# Substitutions in a minibinder against 1,4-dihydroxy-2-naphthoyl-CoA hydrolase

The target was 1,4-dihydroxy-2-naphthoyl-CoA hydrolase from Actinomycetes.

Target sequence: MSEFSLPFVPRYAEVDQQGVVFNGHYLTWFDEAFTGLLDHCGVAYPDVMAGGLDFQVVHSEIDFAAPVRWRDSVRVTAACIRVGTTSFTLTFAVWRRNPAGGAEQVAVRGQNTYVVVSTEDWAKRPVPDDLRSALTGPGGR

Starting binder sequence: MRRIIISFPGFNEATVSIDGKRVKAPVSREELEAYYEKNGLSPKSFHELLMDLLNRAMELARSGPELREIDFSPLLAAPARRS

Predicted complex (target, then binder):
């Protein structure tokens, strides 16, 4: 498959009393999938930070189609769908499978737009050329 | 079932939409910067604020039409969870 995927196992602390993942935690999973995508593309997050840059989410869309439950098998896909001058947009899908087995289904879809910022003064900065190439190349799509 | 959209245009205010309906979420860039400065936090701390915003939007969606505005004051006043 051409699309990047990161596996997850929902943690006990991430679910409510009905065993359903609290909605805010999907944003955390998206961040993990994002940094995993960077690793996959060879532009690791620590190296970006060493260069004095970081990323700030400025737009988030989340579609909740079905709950994810404790003990589900989960994978999160991540792909870049747009790169601008100082920003880029990733799309995510949370696939779940019941622990008893069966087919995966999409439970949650997300879309985040990130702005590149300076760690010194929080001003917007251009997407670095190596990051732009990584995100627009085969590994980022 | 639910579609939540959260934006911080230019870092100087928030917009929140729940199932296509715009909800007021009045926050300024200055308030966000004060939050970061008070908590000694980074863009990851902004992520935590975004998580809290999402959770409050879902609470508002469950509460029905009587709540038309997200109050940032409890989020911005909360003590830091990290040193």
């Amino acid at each position: 498959m051409s699309e990047f995927s990161l596996p997850f196992v929902p943690r006990y602390a991430e679910v409510d009393q009905q065993g359903v993942v609290f909605n805010g935690h999907y944003l955390t999973w998206f961040d993990e999938a994002f940094t995993g995508l960077l690793d996959h593309c060879g532009v690791a997050y620590p190296d970006v930070m060493a260069g004095g840059l970081d990323f700030q989410v400025v737009h988030s869309e989340i579609d909740f189609a079905a709950p994810v439950r404790w003990r589900d098998s989960v994978r999160v896909t991540a792909a870049c769908i747009r790169v601008g001058t100082t920003s880029f947009t990733l799309t995510f899908a949370v696939w779940r499978r019941n622990p008893a087995g069966g087919a995966e289904q999409v439970a949650v879809r997300g879309q985040n737009t990130y702005v590149v910022v300076s760690t010194e003064d929080w001003a917007k900065r251009p997407v670095p050329d190596d990051l732009r190439s990584a995100l627009t190349g085969p590994g980022g799509r | 079932m639910r579609r939540i959209i959260i934006s911080f245009p230019g870092f100087n205010e928030a917009t929140v939409s729940i199932d296509g309906k715009r909800v007021k979420a009045p926050v300024s860039r200055e308030e966000l910067e004060a939050y970061y400065e008070k908590n000694g936090l980074s863009p990851k701390s902004f992520h935590e604020l975004l998580m809290d915003l999402l959770n409050r939007a879902m609470e508002l969606a469950r509460s029905g039409p009587e709540l038309r505005e997200i109050d940032f004051s409890p989020l911005l006043a909360a003590p830091a969870r990290r040193s």

All structures and binding effects described here were predicted by computation, not measured in experiments.

## Step 1: Phe46→Ser and His47→Thr

Both substitutions lay in the binder's second helix. Phe46 rested against target Gln56, while His47 touched target Leu27 and hydrogen-bonded to Thr28 and Asp31.

The variant ranked worse, so the starting sequence remained the working design. Ser46 only grazed target Gln56 and Val57, and Thr47 touched Asp31 without either hydrogen bond. Losing those bonds was a plausible cost, although neither substitution was tested alone.

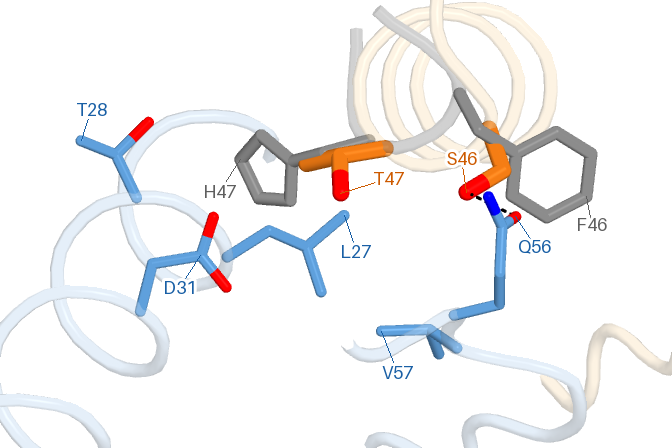
Phe46→Ser and His47→Thr near target Leu27, Thr28, Asp31 and Gln56, with old side chains gray, new ones orange and target residues blue. In every panel, a dashed line is a polar contact in that particular model; only those that persist from model to model count as bonds in the text.

## Step 2: Glu48→Arg and Asn55→Val

In the same helix, Glu48 had no lasting contact with the target, and Asn55 hydrogen-bonded to the backbone of target Gly24.

Predicted binding improved, and both substitutions entered the working design. Neither new side chain touched the target consistently. Binder Met1 gained contact with target Ala65, while binder His47 and Leu54 lost target Thr28 and Asn23, respectively. These contacts did not explain the gain.

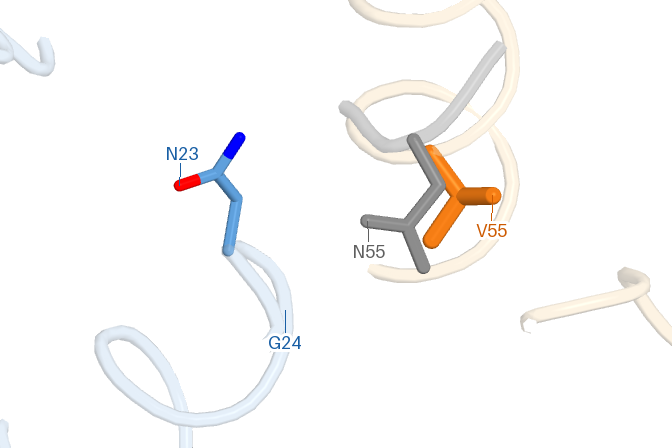
Asn55→Val beside target Asn23 and Gly24.

## Step 3: Ser7→Glu and Met51→Val

Ser7, on the binder's first strand, hydrogen-bonded to target His59. Met51, in its second helix, leaned on target Leu27.

Predicted binding was essentially unchanged, and neither substitution was kept. Glu7 preserved the hydrogen bond and also lay against His59, Val51 still reached Leu27, and the contacts with target Thr28 and Asn23 returned. Each replacement seemed able to fill the old role in this setting.

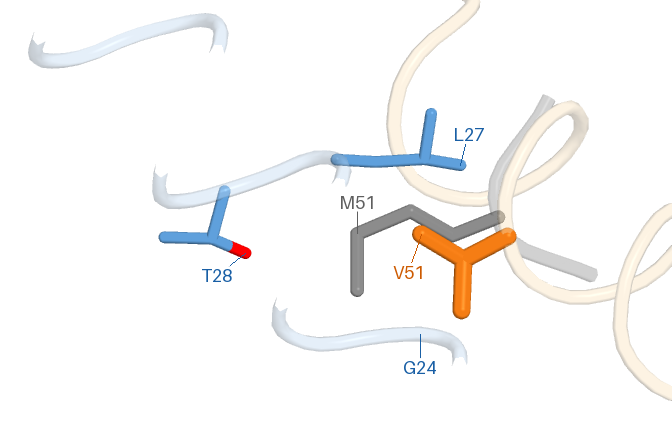
Met51→Val near target Gly24, Leu27 and Thr28.

## Step 4: Ser7→Glu and His47→Thr

This pair replaced two of the binder's hydrogen-bonding residues: Ser7, partnered with target His59, and His47, partnered with target Asp31.

The result ranked worse than the working design and was dropped. Glu7 behaved as before, but Thr47 sat against target Leu27 and Asp31 with no hydrogen bond. Binder Arg2, Phe8 and Pro43 also lost some packing. Since Glu7 had been tolerated in step 3, Thr47 was the likelier cause.

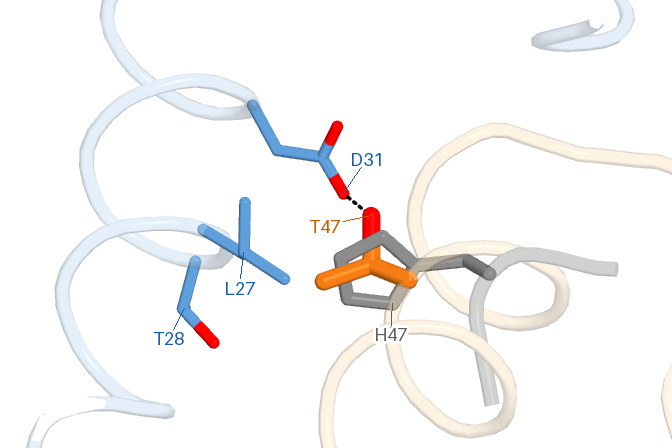
His47→Thr with target Leu27, Thr28 and Asp31.

## Step 5: Lys44→Ile and Leu54→Phe

On the binder's second helix, Lys44 had no regular partner, whereas Leu54 nestled into a hydrophobic patch formed by target Leu27, Ile62 and Phe64.

Predicted binding was reduced, and the working design stood. Phe54 kept those neighbors and added target Asn23 and Gly24, while binder Met1 lost target Ala65. The ring may have been too bulky for a site that suited leucine; touching more residues need not mean fitting better.

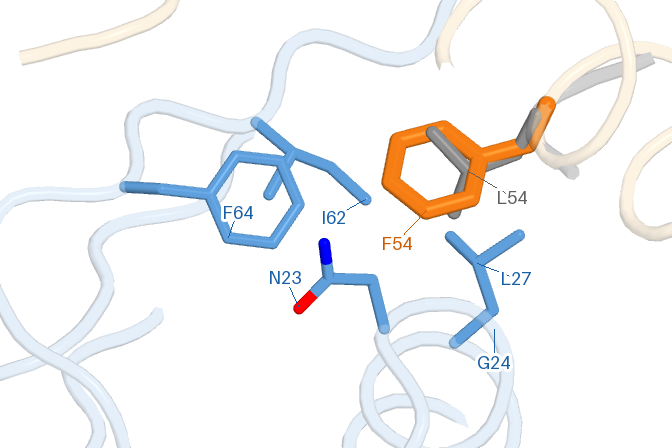
Leu54→Phe among target Asn23, Gly24, Leu27, Ile62 and Phe64.

## Step 6: Arg3→Tyr and Leu41→Val

Arg3, on the binder's first strand, formed salt bridges with target Glu61 and Asp63. Leu41, in a binder loop, touched target Trp122.

This variant ranked far worse and was set aside. Val41 still met Trp122. Tyr3 lay along target Glu61, Ile62 and Asp63 and hydrogen-bonded to Glu61, but a neutral side chain cannot form salt bridges. Removing the positive charge beside two carboxylates probably accounted for much of the loss.

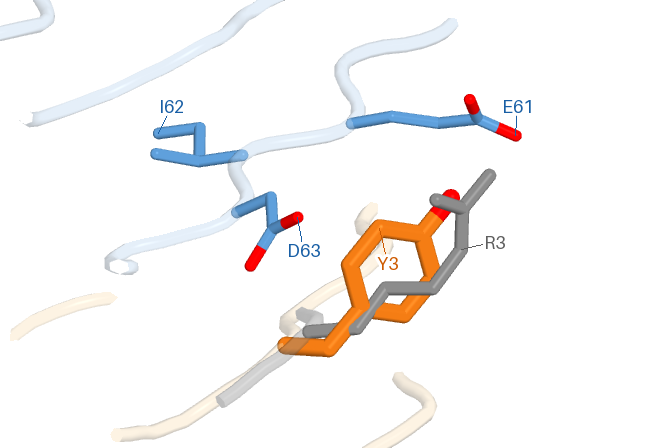
Arg3→Tyr opposite target Glu61, Ile62 and Asp63.

## Step 7: Phe46→Tyr and Arg82→Gly

Binder Phe46 lay against target Gln56, and Arg82, near the binder's C-terminus, only brushed target His25.

Predicted binding was greatly reduced, so neither was retained. Tyr46 still contacted Gln56, and Gly82 had no stable partner. Binder Pro43 lost target Asp54, while binder Phe11 gained target Lys124. The added hydroxyl may have been hard to accommodate, but the contacts gave no clear explanation.

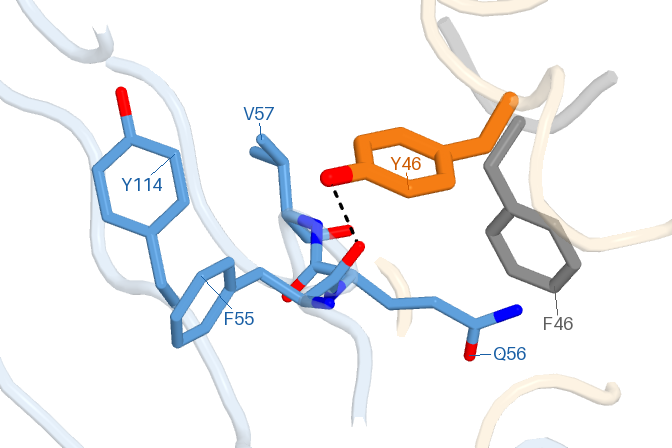
Phe46→Tyr near target Phe55, Gln56, Val57 and Tyr114.

## Step 8: Met1→Asn and Ile6→Asp

The binder's N-terminal Met1 touched target Ala65. Ile6, within its first strand, shared a backbone hydrogen bond with target Ser60.

The pair ranked far worse and was discarded. The binder could not be placed reliably, so no new contacts could be assigned. Aspartate favors strands much less than isoleucine does and is costly to bury, so it may have disrupted the pairing between binder and target strands.

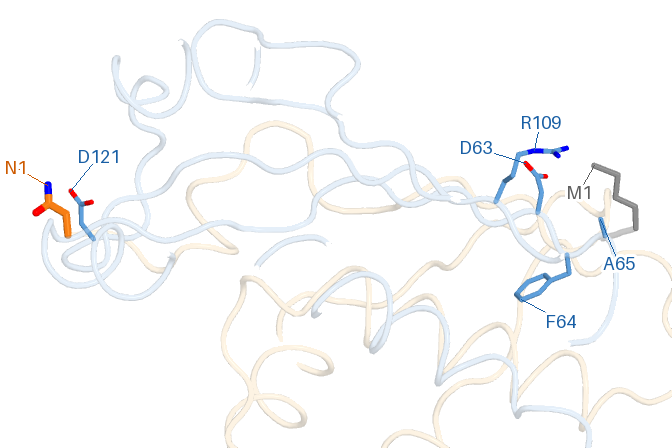
Met1→Asn, with the variant laid onto the earlier design's pose, near target Asp63, Phe64 and Ala65.

## Step 9: Pro9→Leu and His47→Thr

Pro9, in the loop after the binder's first strand, made no persistent target contact. Binder His47 hydrogen-bonded to target Asp31.

Predicted binding was sharply reduced, and the working design stayed. No dependable arrangement of the complex emerged. The loss exceeded those of the earlier Thr47 variants, suggesting that proline's rigidity helped shape the loop.

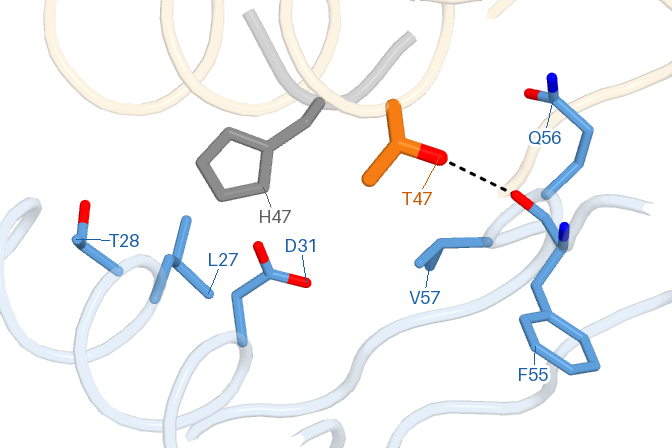
His47→Thr near target Leu27, Thr28, Asp31 and Gln56.

## Step 10: Ser42→Ile and His47→Lys

Ser42, just before the binder's second helix, sat against target Trp122, while binder His47 bonded to target Asp31.

The variant ranked far worse and was not kept. Its position on the target was uncertain, leaving no contacts to interpret. Lysine might have been expected to suit Asp31, but an opposite charge was evidently not enough in this combination.

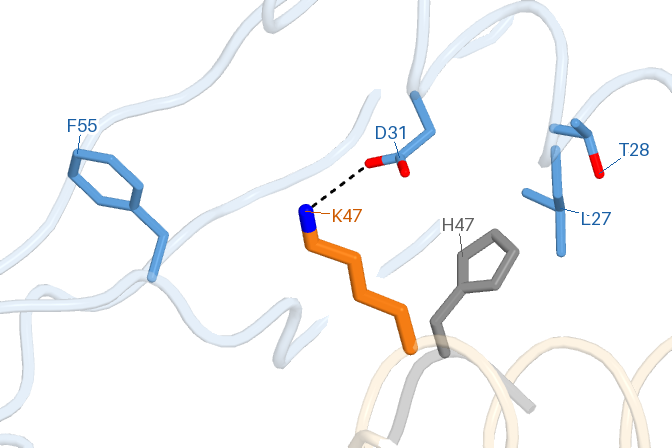
His47→Lys with target Leu27, Thr28, Asp31 and Phe55.

## Step 11: His47→Glu and Leu50→Met

These binder residues lay about one helical turn apart, His47 bonding to target Asp31 and Leu50 touching target Leu27 and Ser60.

Predicted binding was much reduced, and the pair was rejected. Glu47 hydrogen-bonded to target Thr28 but brought a negative charge close to Asp31. Met50 kept Ser60 and lost Leu27. Charge repulsion and poorer hydrophobic packing could both have contributed.

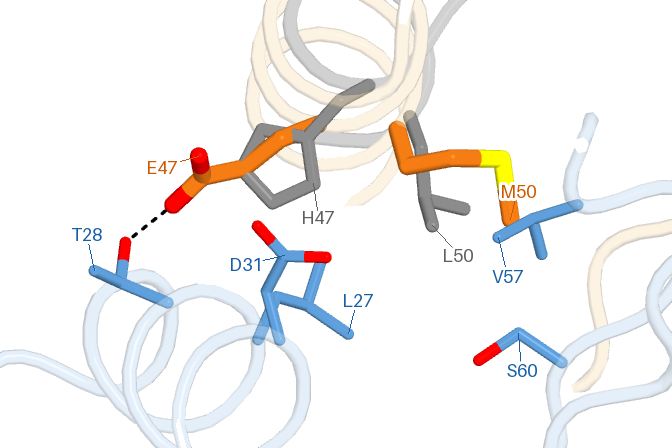
His47→Glu and Leu50→Met near target Leu27, Thr28, Asp31 and Ser60.

## Step 12: Ile4→Tyr and Met51→Asn

Binder Ile4 paired through its backbone with target Ile62, and binder Met51 contacted target Leu27.

This design ranked worse and was left behind. Tyr4 retained the backbone bond and lay against target Ile62 and Phe64, but binder Arg2 and Leu54 lost their packing with Phe64. The ring may have displaced them, and the polar Asn51, though still touching Leu27, was probably a poorer match for it.

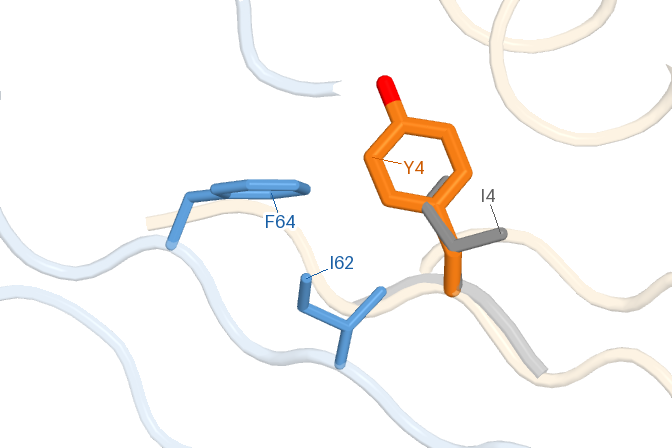
Ile4→Tyr beside target Ile62 and Phe64.

## Step 13: Phe8→Met and Phe46→Ser

Phe8, just past the binder's first strand, rested on target Val58 and shared a backbone hydrogen bond with it. Binder Phe46 touched target Gln56.

Predicted binding improved greatly, and this became the working design. Met8 kept only the backbone bond, Ser46 made slight contact with Gln56, and binder Pro43 now settled against Gln56. Removing two bulky rings may have let the binder seat more comfortably. Ser46 had also appeared in the lower-ranked variant of step 1, so its own contribution remained unclear.

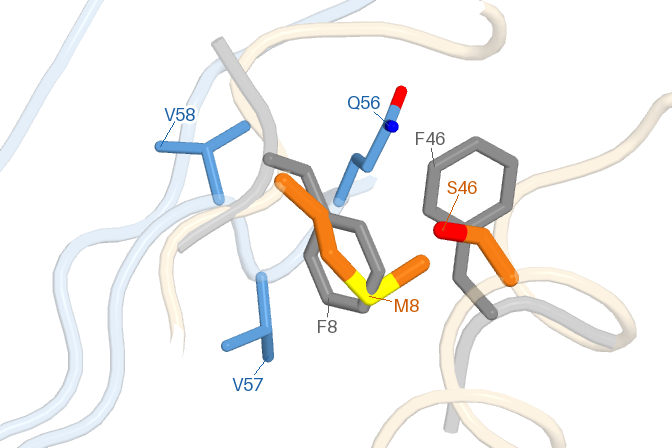
Phe8→Met and Phe46→Ser along target Gln56, Val57 and Val58.

## Step 14: Met1→Phe and Ser46→Ala

In the new working design, Met1 lay against target Phe64 and Ala65, and binder Ser46 skimmed target Gln56.

The variant ranked far worse and was dropped. Phe1 scarcely reached Phe64 and Ala65, while Ala46 remained a marginal contact. A rigid ring may have fitted less well than flexible methionine, though a cost from losing the serine hydroxyl could not be excluded.

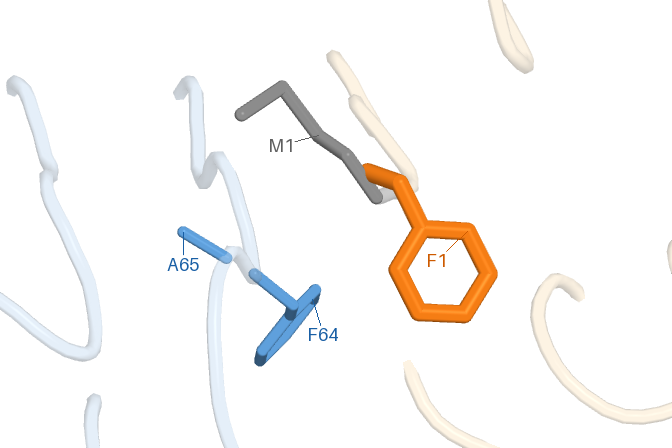
Met1→Phe beside target Phe64 and Ala65.

## Step 15: Arg2→Asn and Ser7→Glu

On the binder's first strand, Arg2 formed a backbone hydrogen bond with target Phe64, and Ser7 bonded to target His59.

Predicted binding was strongly reduced, and neither substitution was carried forward. Both bonds survived, Glu7 added packing with His59, and binder Arg3 shifted its packing from target Asp63 to Glu61. Both substitutions moved the strand's charge in the negative direction, which may have weakened its predicted attraction to this acidic edge.

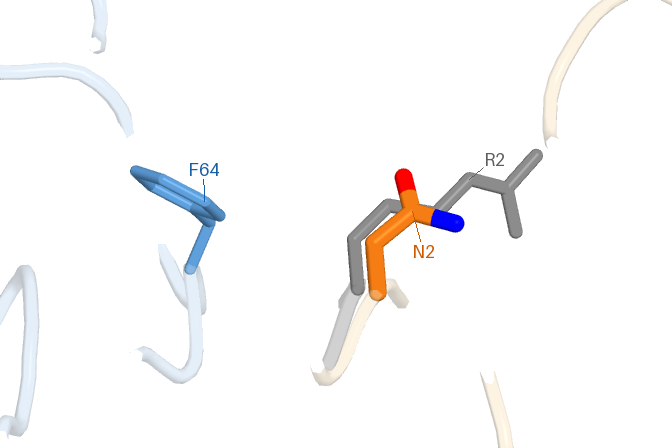
Arg2→Asn beside target Phe64.

## Step 16: His47→Thr and Met51→Val

Binder His47 both touched and hydrogen-bonded to target Asp31, while binder Met51 met target Leu27.

Together the substitutions ranked far worse, and the working design held. Thr47 kept both interactions with Asp31 this time, and Val51 contacted target Gly24 and Leu27. Elsewhere, binder Phe11 and Leu41 lost interactions with target Trp122, and binder Pro43 lost target Gln56. Histidine's value therefore seemed to go beyond a hydrogen bond, perhaps because its shape helped position the helix.

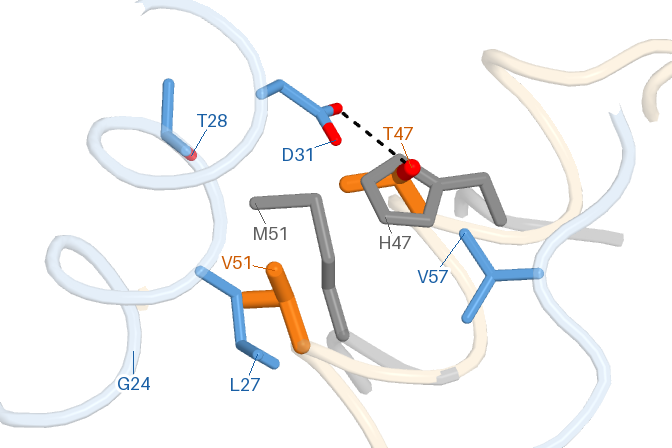
His47→Thr and Met51→Val near target Gly24, Leu27, Thr28 and Asp31.

## Step 17: Ser7→Glu and Ala80→Ile

Binder Ser7 bonded to target His59, whereas Ala80, in the binder's tail, had no consistent target contact.

Predicted binding was greatly reduced, and the pair was not adopted. Glu7 again bonded to and lay against His59, and Ile80 found no partner. Binder Lys44 gained target Trp122, but the binder's Leu41 lost its backbone bond to Trp122 and its Pro43 lost target Gln56. Glutamate may have suited this design less than it did the one in step 3, although Ile80 could have acted indirectly.

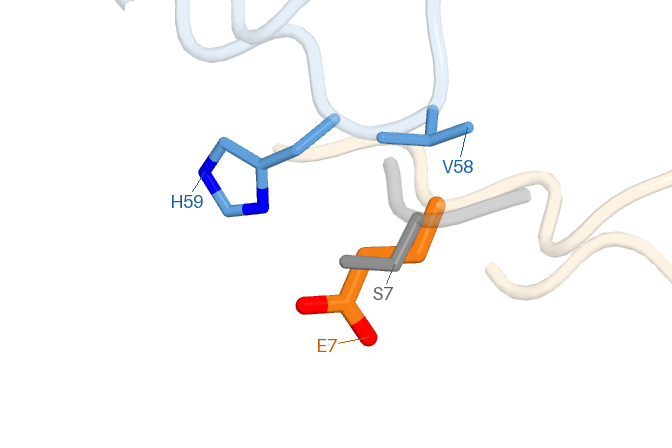
Ser7→Glu near target Val58 and His59.

## The final design

The best design came from step 13 and carried Phe8→Met, Phe46→Ser, Glu48→Arg and Asn55→Val. It ranked far better than the start, and its interface was predicted with confidence.

Final binder sequence: MRRIIISMPGFNEATVSIDGKRVKAPVSREELEAYYEKNGLSPKSSHRLLMDLLVRAMELARSGPELREIDFSPLLAAPARRS

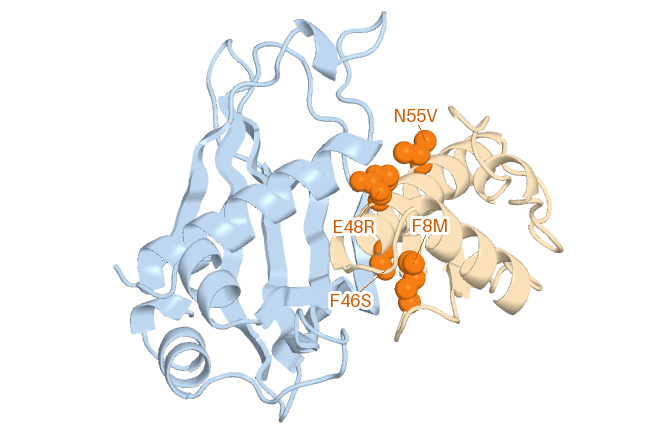
The whole final complex, with the target pale blue, the binder pale orange and side chains that differ from the start as orange spheres.

## What the predictions favored

The predictions favored a binder strand running along the target's strand, with the backbones of binder residues 2, 4, 6 and 8 bonded to target Phe64, Ile62, Ser60 and Val58. Preferred binder side chains were flexible methionine at position 1, strand-forming isoleucine at 4 and 6, positive arginine at 3 opposite target Glu61 and Asp63, and small, neutral serine at 7 beside target His59.

On the binder's second helix, they favored histidine at 47 facing target Asp31; every variant that replaced it ranked worse. Nonaromatic hydrophobic residues at binder positions 50, 51, 54 and 58 covered the patch around target Leu27, Ile62 and Phe64. Binder Phe11 and residues 41 to 43 engaged target Gln56 and Trp122. Both gains came as pairs, Arg48 with Val55 and Met8 with Ser46, so no single substitution earned the credit.

With the same caution about paired substitutions, the predictions argued against making the binder strand more negative, placing an acid beside target Asp31, replacing binder Pro9, or adding aromatic bulk at binder positions 1, 3, 4 and 54.